# Nanobody design against GABA(A) receptor-associated protein b

Target sequence: MKFLYKEEHPFEKRRSEGEKIRKKYPDRVPVIVEKAPKARIGDLDKKKYLVPSDLTVGQFYFLIRKRIHLRAEDALFFFVNNVIPPTSATMGLLYQEHHEEDFFLYIAYSDESVYGGTLREM

Starting nanobody (both chains are numbered sequentially, without an antibody scheme): QVQLQQSGGGLVQAGGSLRLSCAASGRSFSSYAIGWFRQAPGKEREFVGGIIVFDGDTTYADSVRGRFTISRDDAKATVYLQMNSLKPEDTAVYYCATPKGKSLDLSESSMSIWGQGTQVTVSS

Here is the predicted structure of the unmutated complex.
């Protein structure tokens, strides 16, 4: 998955920052959240989140919906390594399983259940 | 056991400002959310606003939107209620509160730990 954060910040700087965050805040996990390519959904004004490890994916989903001002009828999906994570998982478990070598967890969001909107490319 | 210690408050003229504080025991917030409530004499307690402490997201009652601002200081484990453009109808005892457990619910019925209350009196 493509993330602008990685294009804007060199790997060594991201790794240094992620490592420092994890050491300073062992009960929290650093997360990068960006809109998936071709998604027709609002933008976030903030990409980097430091969240409690025991926060559930479902609770984080709620916070992101509020930040992008979604209506109740609007669809929202998360993708981690091209897979939709279960809402009952904790952010800590998700981080443990999917964090990158820079010590960040990367999450894409979309209005569609398929990453990159491939359903529209018929 | 978390405790909420409130400070600030007092008497102020209409149009004035006050800042209330709500400090959690210890050096960090253990809960996810803190709400502010107020109760005028003879009235039911009502929601004023709240904050998700780890990311700073806030919610306000319509009656205070644009006049009141909630902020946090993570180093002090403290949440503030900045009250501007105060009106006599803002006169009340103000409470901060947090839900039991790891809840994001800001409704009054979800609150289990309450601060001691702070009187705010707005004179005309």
């Amino acid at each position: 998955m493509k993330f602008l954060y990685k294009e804007e910040h060199p790997f060594e700087k991201r790794r240094s920052e992620g490592e420092k965050i994890r050491k300073k805040y062992p009960d929290r996990v650093p997360v990068i959240v960006e809109k998936a390519p071709k998604a027709r959904i609002g933008d976030l004004d903030k990409k980097k989140y430091l969240v409690p490890s025991d926060l559930t994916v479902g609770q984080f989903y709620f916070l992101i919906r509020k930040r992008i001002h979604l209506r109740a009828e609007d669809a929202l999906f998360f993708f981690v390594n091209n897979v939709i994570p279960p809402t009952s998982a904790t952010m800590g478990l998700l981080y443990q399983e999917h964090h990158e070598e820079d010590f960040f967890l990367y999450i894409a969001y979309s209005d569609e259940s398929v990453y990159g909107g491939t359903l529209r490319e018929m | 056991q978390v405790q909420l210690q409130q400070s600030g408050g007092g008497l102020v003229q209409a149009g004035g400002s006050l800042r209330l504080s709500c400090a959690a025991s210890g050096r960090s917030f253990s809960s996810y959310a803190i709400g502010w409530f107020r109760q005028a004499p003879g009235k039911e307690r009502e929601f004023v606003g709240g904050i998700i402490v780890f990311d700073g997201d806030t919610t306000y009652a319509d009656s205070v939107r644009g006049r009141f601002t909630i902020s946090r200081d993570d180093a002090k484990a403290t949440v503030y209620l900045q009250m501007n453009s105060l009106k006599p109808e803002d006169t009340a005892v103000y409470y901060c509160a947090t839900p039991k457990g790891k809840s994001l619910d800001l409704s009054e019925s979800s609150m289990s730990i309450w601060g001691q209350g702070t009187q705010v009196t707005v004179s005309s």

All structures and effects on binding here are computational predictions, not measurements.

## Tryptophan in place of Asp55

Q: What happens when this acidic residue in the binder's CDR2 becomes a large aromatic one?

A: Predicted binding is stronger. Asp55 forms a salt bridge with target Arg67. Tryptophan gives that up to lie against target Tyr49, Val51, Phe60 and Leu63, and hydrogen-bonds to the backbone of target Leu50. Covering this largely nonpolar patch appears to be worth more than the charge pair. The variant becomes the template, the best design so far, on which further changes are made.

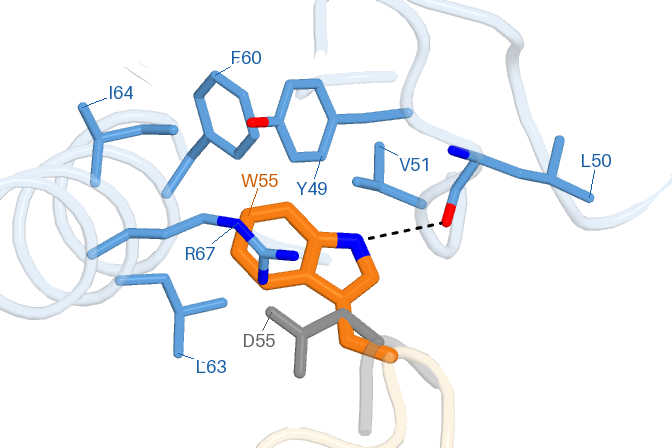
Tryptophan (orange) in place of binder Asp55 (gray), with target residues in blue, including Tyr49, Leu50, Phe60 and Arg67. Only one of the repeated predictions is pictured each time, with dashes for its possible hydrogen bonds; only those that persist from model to model count as bonds in the text.

## Tyrosine in place of Trp55, isoleucine in place of Leu104

Q: How does the binder fare with a smaller aromatic in CDR2 and a leucine isomer in CDR3?

A: It ranks far lower than the template. Tyrosine keeps target Tyr49 and Leu63 and adds Arg67, but loses Val51, Phe60 and the bond to Leu50. Isoleucine touches target Gln59, Phe62 and Leu63, as leucine does, and binder Thr59 gains a hydrogen bond to target Lys66. The visible losses are at binder position 55, but either change could contribute.

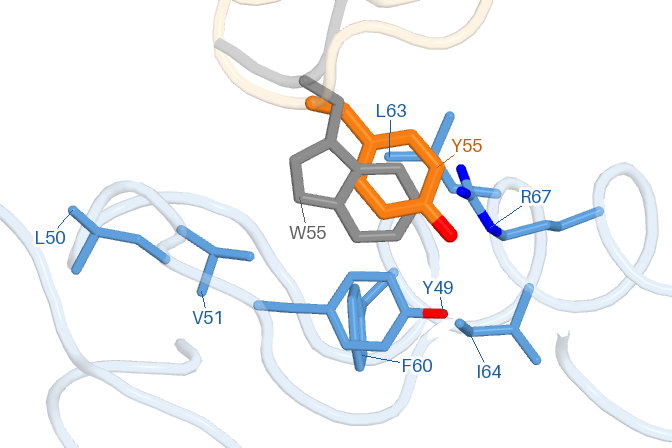
Tyrosine in place of binder Trp55, with target Tyr49, Val51, Phe60, Leu63 and Arg67.

## Tryptophan in place of Phe54, glutamine in place of Trp55

Q: What if the binder's tryptophan moves back one position, leaving an amide behind?

A: Predicted binding is much weaker. In the template, Phe54 rests against target Val51, Pro52, Leu55 and Leu63, next to the patch under Trp55. The variant cannot be placed reliably on the target, so its contacts are unknown. Disrupting the aromatic pair is a plausible cause, though the changes cannot be separated.

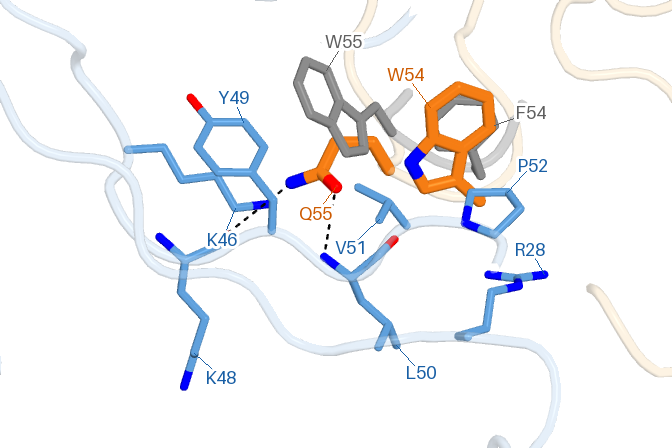
Tryptophan in place of binder Phe54 and glutamine in place of Trp55, with target Tyr49, Leu50, Val51 and Pro52.

## Aspartate in place of Trp55, phenylalanine in place of Leu104

Q: What comes of restoring the binder's original aspartate while adding a ring to CDR3?

A: The calculation strongly disfavors it. Trp55's nonpolar surface is gone, and no dependable binding geometry emerges. The starting nanobody has a defined interface with Asp55, so phenylalanine probably adds a problem of its own, perhaps crowding target Gln59, Phe62 and Leu63.

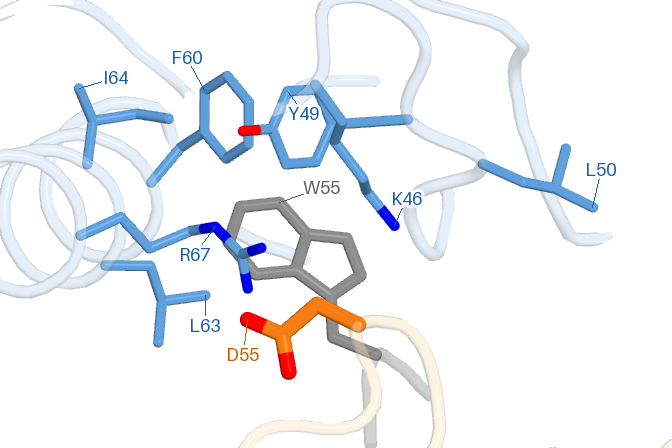
Aspartate in place of binder Trp55, with target Tyr49, Phe60, Leu63 and Arg67.

## Tyrosine in place of Trp55

Q: What does tyrosine do here when the binder keeps Leu104?

A: It is predicted to impair binding. The smaller ring still meets target Tyr49 and Leu63, but loses Val51, Phe60 and the Leu50 backbone bond, suggesting that the patch needs tryptophan's breadth. The drop is milder than when isoleucine also replaces Leu104, which hints that isoleucine carries its own cost.

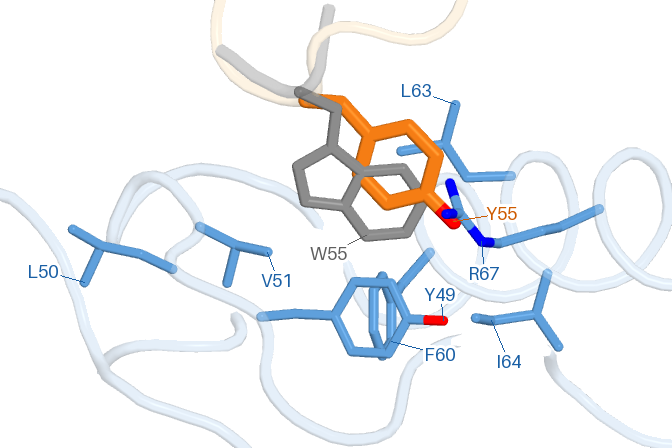
Tyrosine in place of binder Trp55, with target Tyr49, Leu50, Val51, Phe60 and Leu63.

## Histidine in place of Tyr32, methionine in place of Leu104

Q: How do a smaller ring in the binder's CDR1 and a flexible chain in CDR3 perform?

A: The variant is a much poorer predicted binder. Tyr32 lies against target Pro52, Leu55 and Gln59, and hydrogen-bonds to target Asp54 and the Leu55 backbone. Histidine retains only Pro52. Methionine preserves leucine's partners, while binder Trp55 picks up target Ile64 and Arg67. The losses point toward histidine without isolating it.

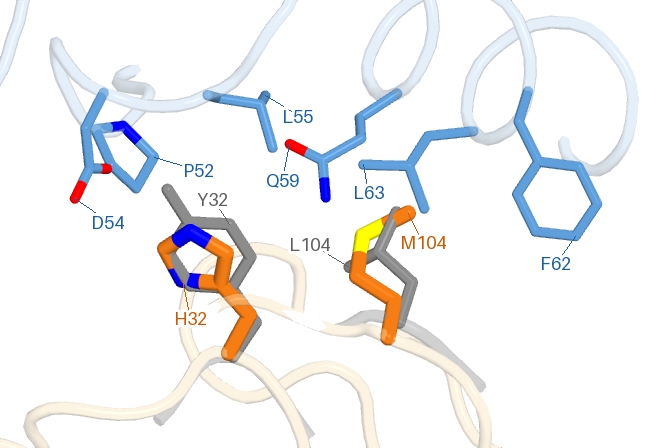
Histidine in place of binder Tyr32 and methionine in place of Leu104, with target Pro52, Asp54, Gln59 and Phe62.

## Histidine in place of Tyr32

Q: What is the effect of this binder change alone?

A: It ranks far below the template, even without methionine. Histidine touches target Pro52 and bonds to Asp54, but loses Gln59 and all contact with Leu55. Binder Trp55 again gains target Ile64 and Arg67 without making up the difference. Histidine is probably too short to reach the backbone as tyrosine's hydroxyl can.

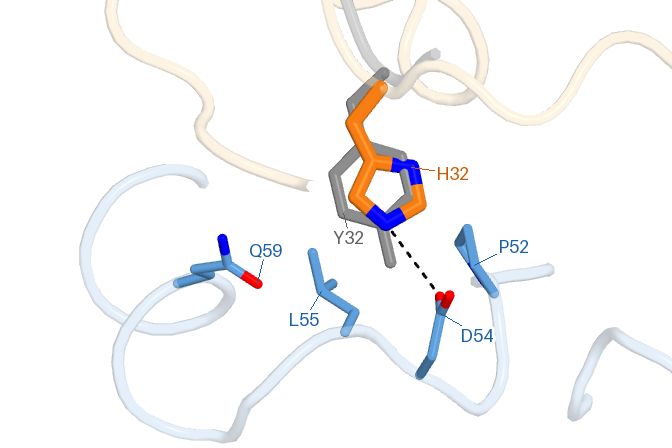
Histidine in place of binder Tyr32, with target Pro52, Asp54, Leu55 and Gln59.

## Tryptophan in place of both Tyr32 and Leu104

Q: How does extra bulk at these binder positions affect the prediction?

A: Predicted binding is far weaker, and the modelled complex is too uncertain to show new contacts. Tryptophan lacks the hydroxyl that Tyr32 offers the target's Asp54–Leu55 loop, and may be too large for Leu104's place on the target helix. Either could be responsible.

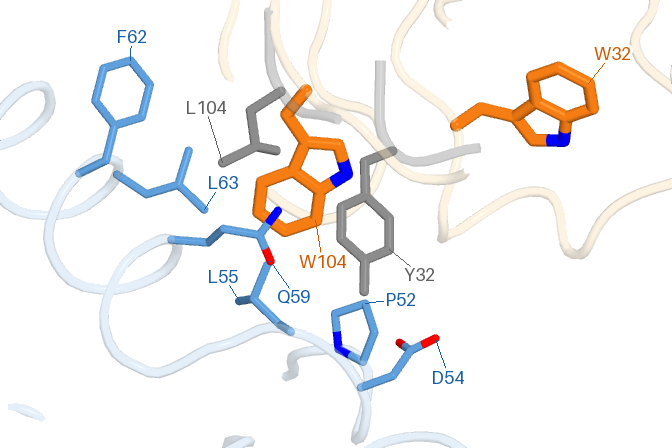
Tryptophan in place of binder Tyr32 and Leu104, overlaid on the template's pose, with target Pro52, Leu55, Phe62 and Leu63.

## Glutamine in place of Tyr32, phenylalanine in place of Leu104

Q: What if the binder loses a ring in CDR1 and gains one in CDR3?

A: The pair is heavily disfavored by the calculation, which finds no convincing arrangement of the chains. Glutamine removes the flat surface facing target Pro52 and Leu55, and phenylalanine may fit the helix poorly. Their shares of the loss are unknown.

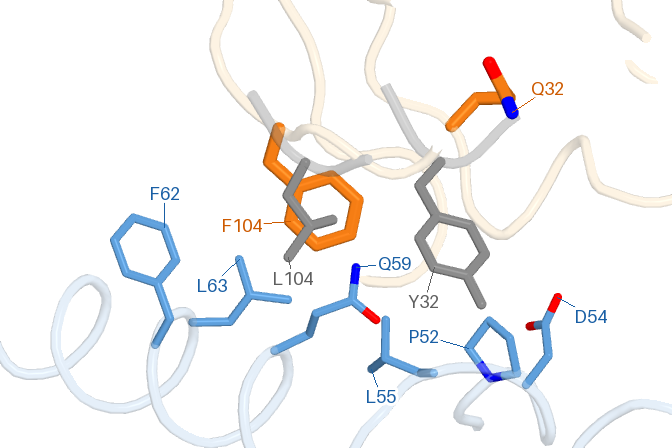
Glutamine in place of binder Tyr32 and phenylalanine in place of Leu104, with target Pro52, Leu55, Phe62 and Leu63.

## Lysine in place of Tyr32

Q: How does a positive charge on the binder fare near target Asp54?

A: It is predicted to impair binding severely. Lysine could in principle pair with the aspartate, but no trustworthy structure supports this. A flexible, charged chain seems a poor substitute for tyrosine's rigid ring and hydroxyl.

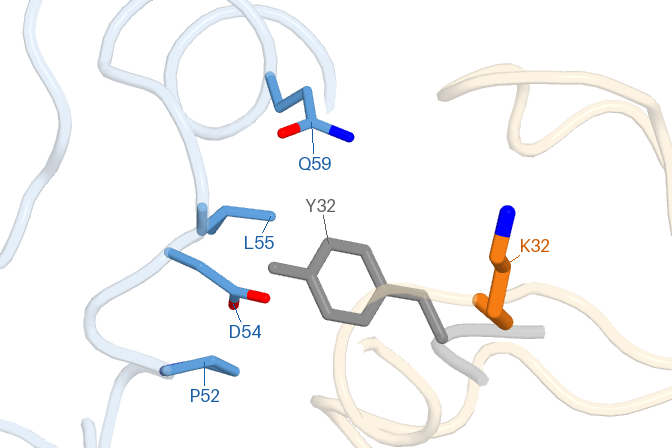
Lysine in place of binder Tyr32, with target Pro52, Asp54, Leu55 and Gln59.

## Arginine in place of Tyr32, aspartate in place of Trp55

Q: What follows when both of these binder aromatics become charged?

A: The variant ranks much lower, and its position on the target is unresolved. It gives up the rings covering target Pro52 and Leu55 at one site and Tyr49 and Phe60 at the other, so lost nonpolar packing is a likely explanation.

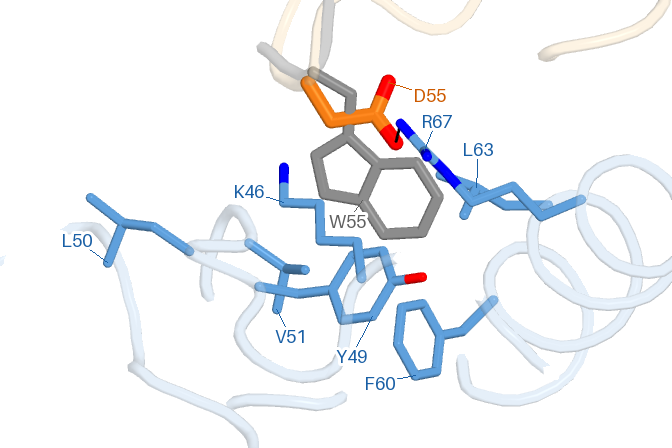
Aspartate in place of binder Trp55, with target Tyr49, Val51, Phe60 and Arg67.

## Glycine in place of Phe54

Q: What happens when this binder side chain is removed altogether?

A: Predicted binding is much weaker, with no reliable docking. Glycine cannot replace the ring's contacts with target Val51, Pro52, Leu55 and Leu63. It may also loosen CDR2, which holds the neighboring Trp55.

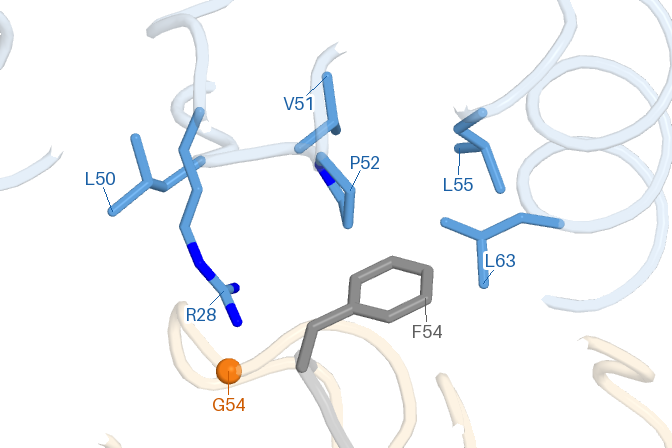
Glycine in place of binder Phe54, with target Val51, Pro52, Leu55 and Leu63.

## Glutamate in place of Phe29, leucine in place of Glu108

Q: What if the binder gains an acidic residue in CDR1 and loses one in CDR3?

A: The variant is a better predicted binder. Neither position touches the target consistently, before or after, so contacts do not explain the gain, and neither change can be credited alone. Both are carried forward with Trp55 as the new template.

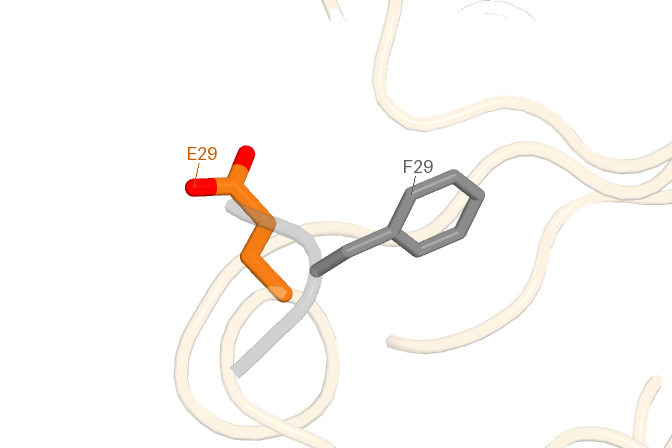
Glutamate in place of binder Phe29, with no target residue near enough to draw.

## Valine in place of Ser31, aspartate in place of Gly101

Q: How do a branched residue in the binder's CDR1 and an acid in CDR3 perform?

A: Predicted binding is essentially unchanged, and the template stays. Neither the old nor the new residues make lasting contact with the target. Elsewhere, binder Trp55 gains target Ile64 but loses its bond to Leu50, and binder Tyr32 loses its bond to target Asp54. Those particular hydrogen bonds may therefore be dispensable.

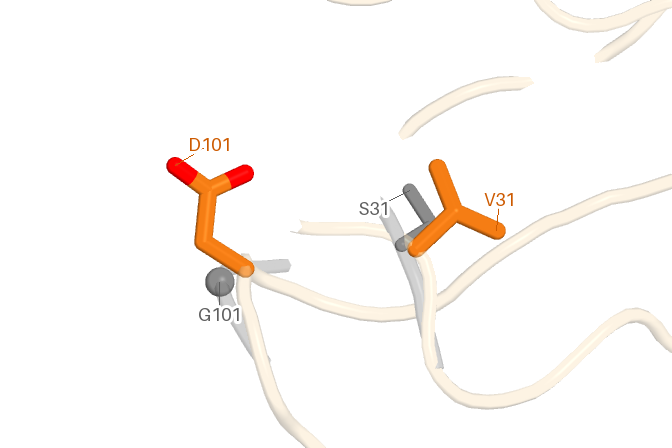
Valine in place of binder Ser31 and aspartate in place of Gly101, with no target residue within drawing range.

## Glutamine in place of Tyr32

Q: What does an amide at this binder position do as the only change?

A: It ranks far lower than the template. Tyrosine's contacts with target Pro52, Asp54 and Leu55 disappear, and glutamine finds no stable partner. Binder Trp55 trades target Val51 and the Leu50 bond for contact with Ile64 and a bond from its own backbone to target Arg67. Binder Leu104 loses target Phe62. Tyr32 thus seems to help seat the other loops.

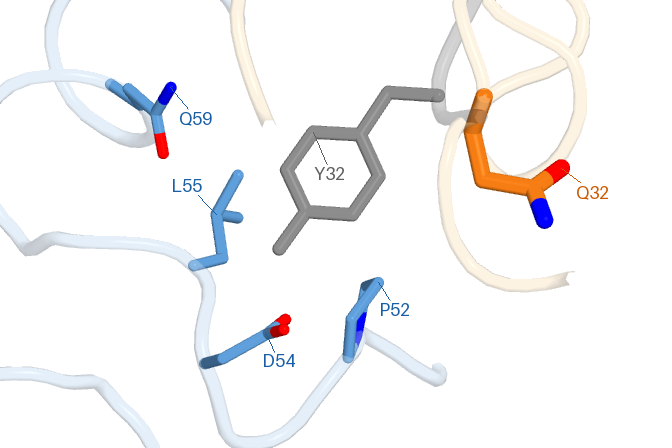
Glutamine in place of binder Tyr32, with target Pro52, Asp54, Leu55 and Gln59.

## What this target wants from a binder

The best design has tryptophan in place of Asp55, glutamate in place of Phe29 and leucine in place of Glu108. Its predicted binding is far stronger than the starting nanobody's, and its interface is modelled with moderate confidence.

Final sequence: QVQLQQSGGGLVQAGGSLRLSCAASGRSESSYAIGWFRQAPGKEREFVGGIIVFWGDTTYADSVRGRFTISRDDAKATVYLQMNSLKPEDTAVYYCATPKGKSLDLSLSSMSIWGQGTQVTVSS

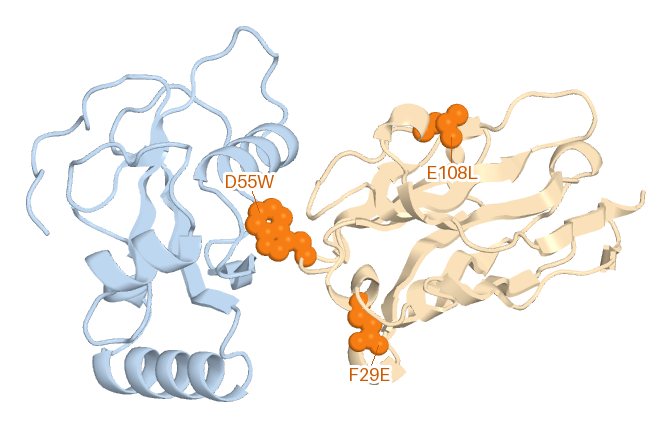
The final complex, with the target pale blue, the binder pale orange and the changed side chains as orange spheres.

The predictions favor aromatic coverage of the nonpolar surface formed by the target's Tyr49–Pro52 strand and nearby helix. On the binder, that means a broad tryptophan at 55, phenylalanine at 54, and tyrosine at 32 to combine ring packing with hydrogen bonding to the target loop. Leucine is the best-supported choice at 104, although its replacements appear only alongside other changes.

Supporting contacts, untested by any variant, come from binder Ile52 against target Leu63 and from salt bridges joining binder Asp57 to target Arg67 and binder Lys102 to target Asp54.

The calculations disfavor smaller or charged residues at binder position 55, removal of the Phe54 ring, and every tested replacement of Tyr32. Variants with an aromatic at 104 also rank poorly. Away from the contact surface, they favor binder Glu29 and Leu108 as a pair.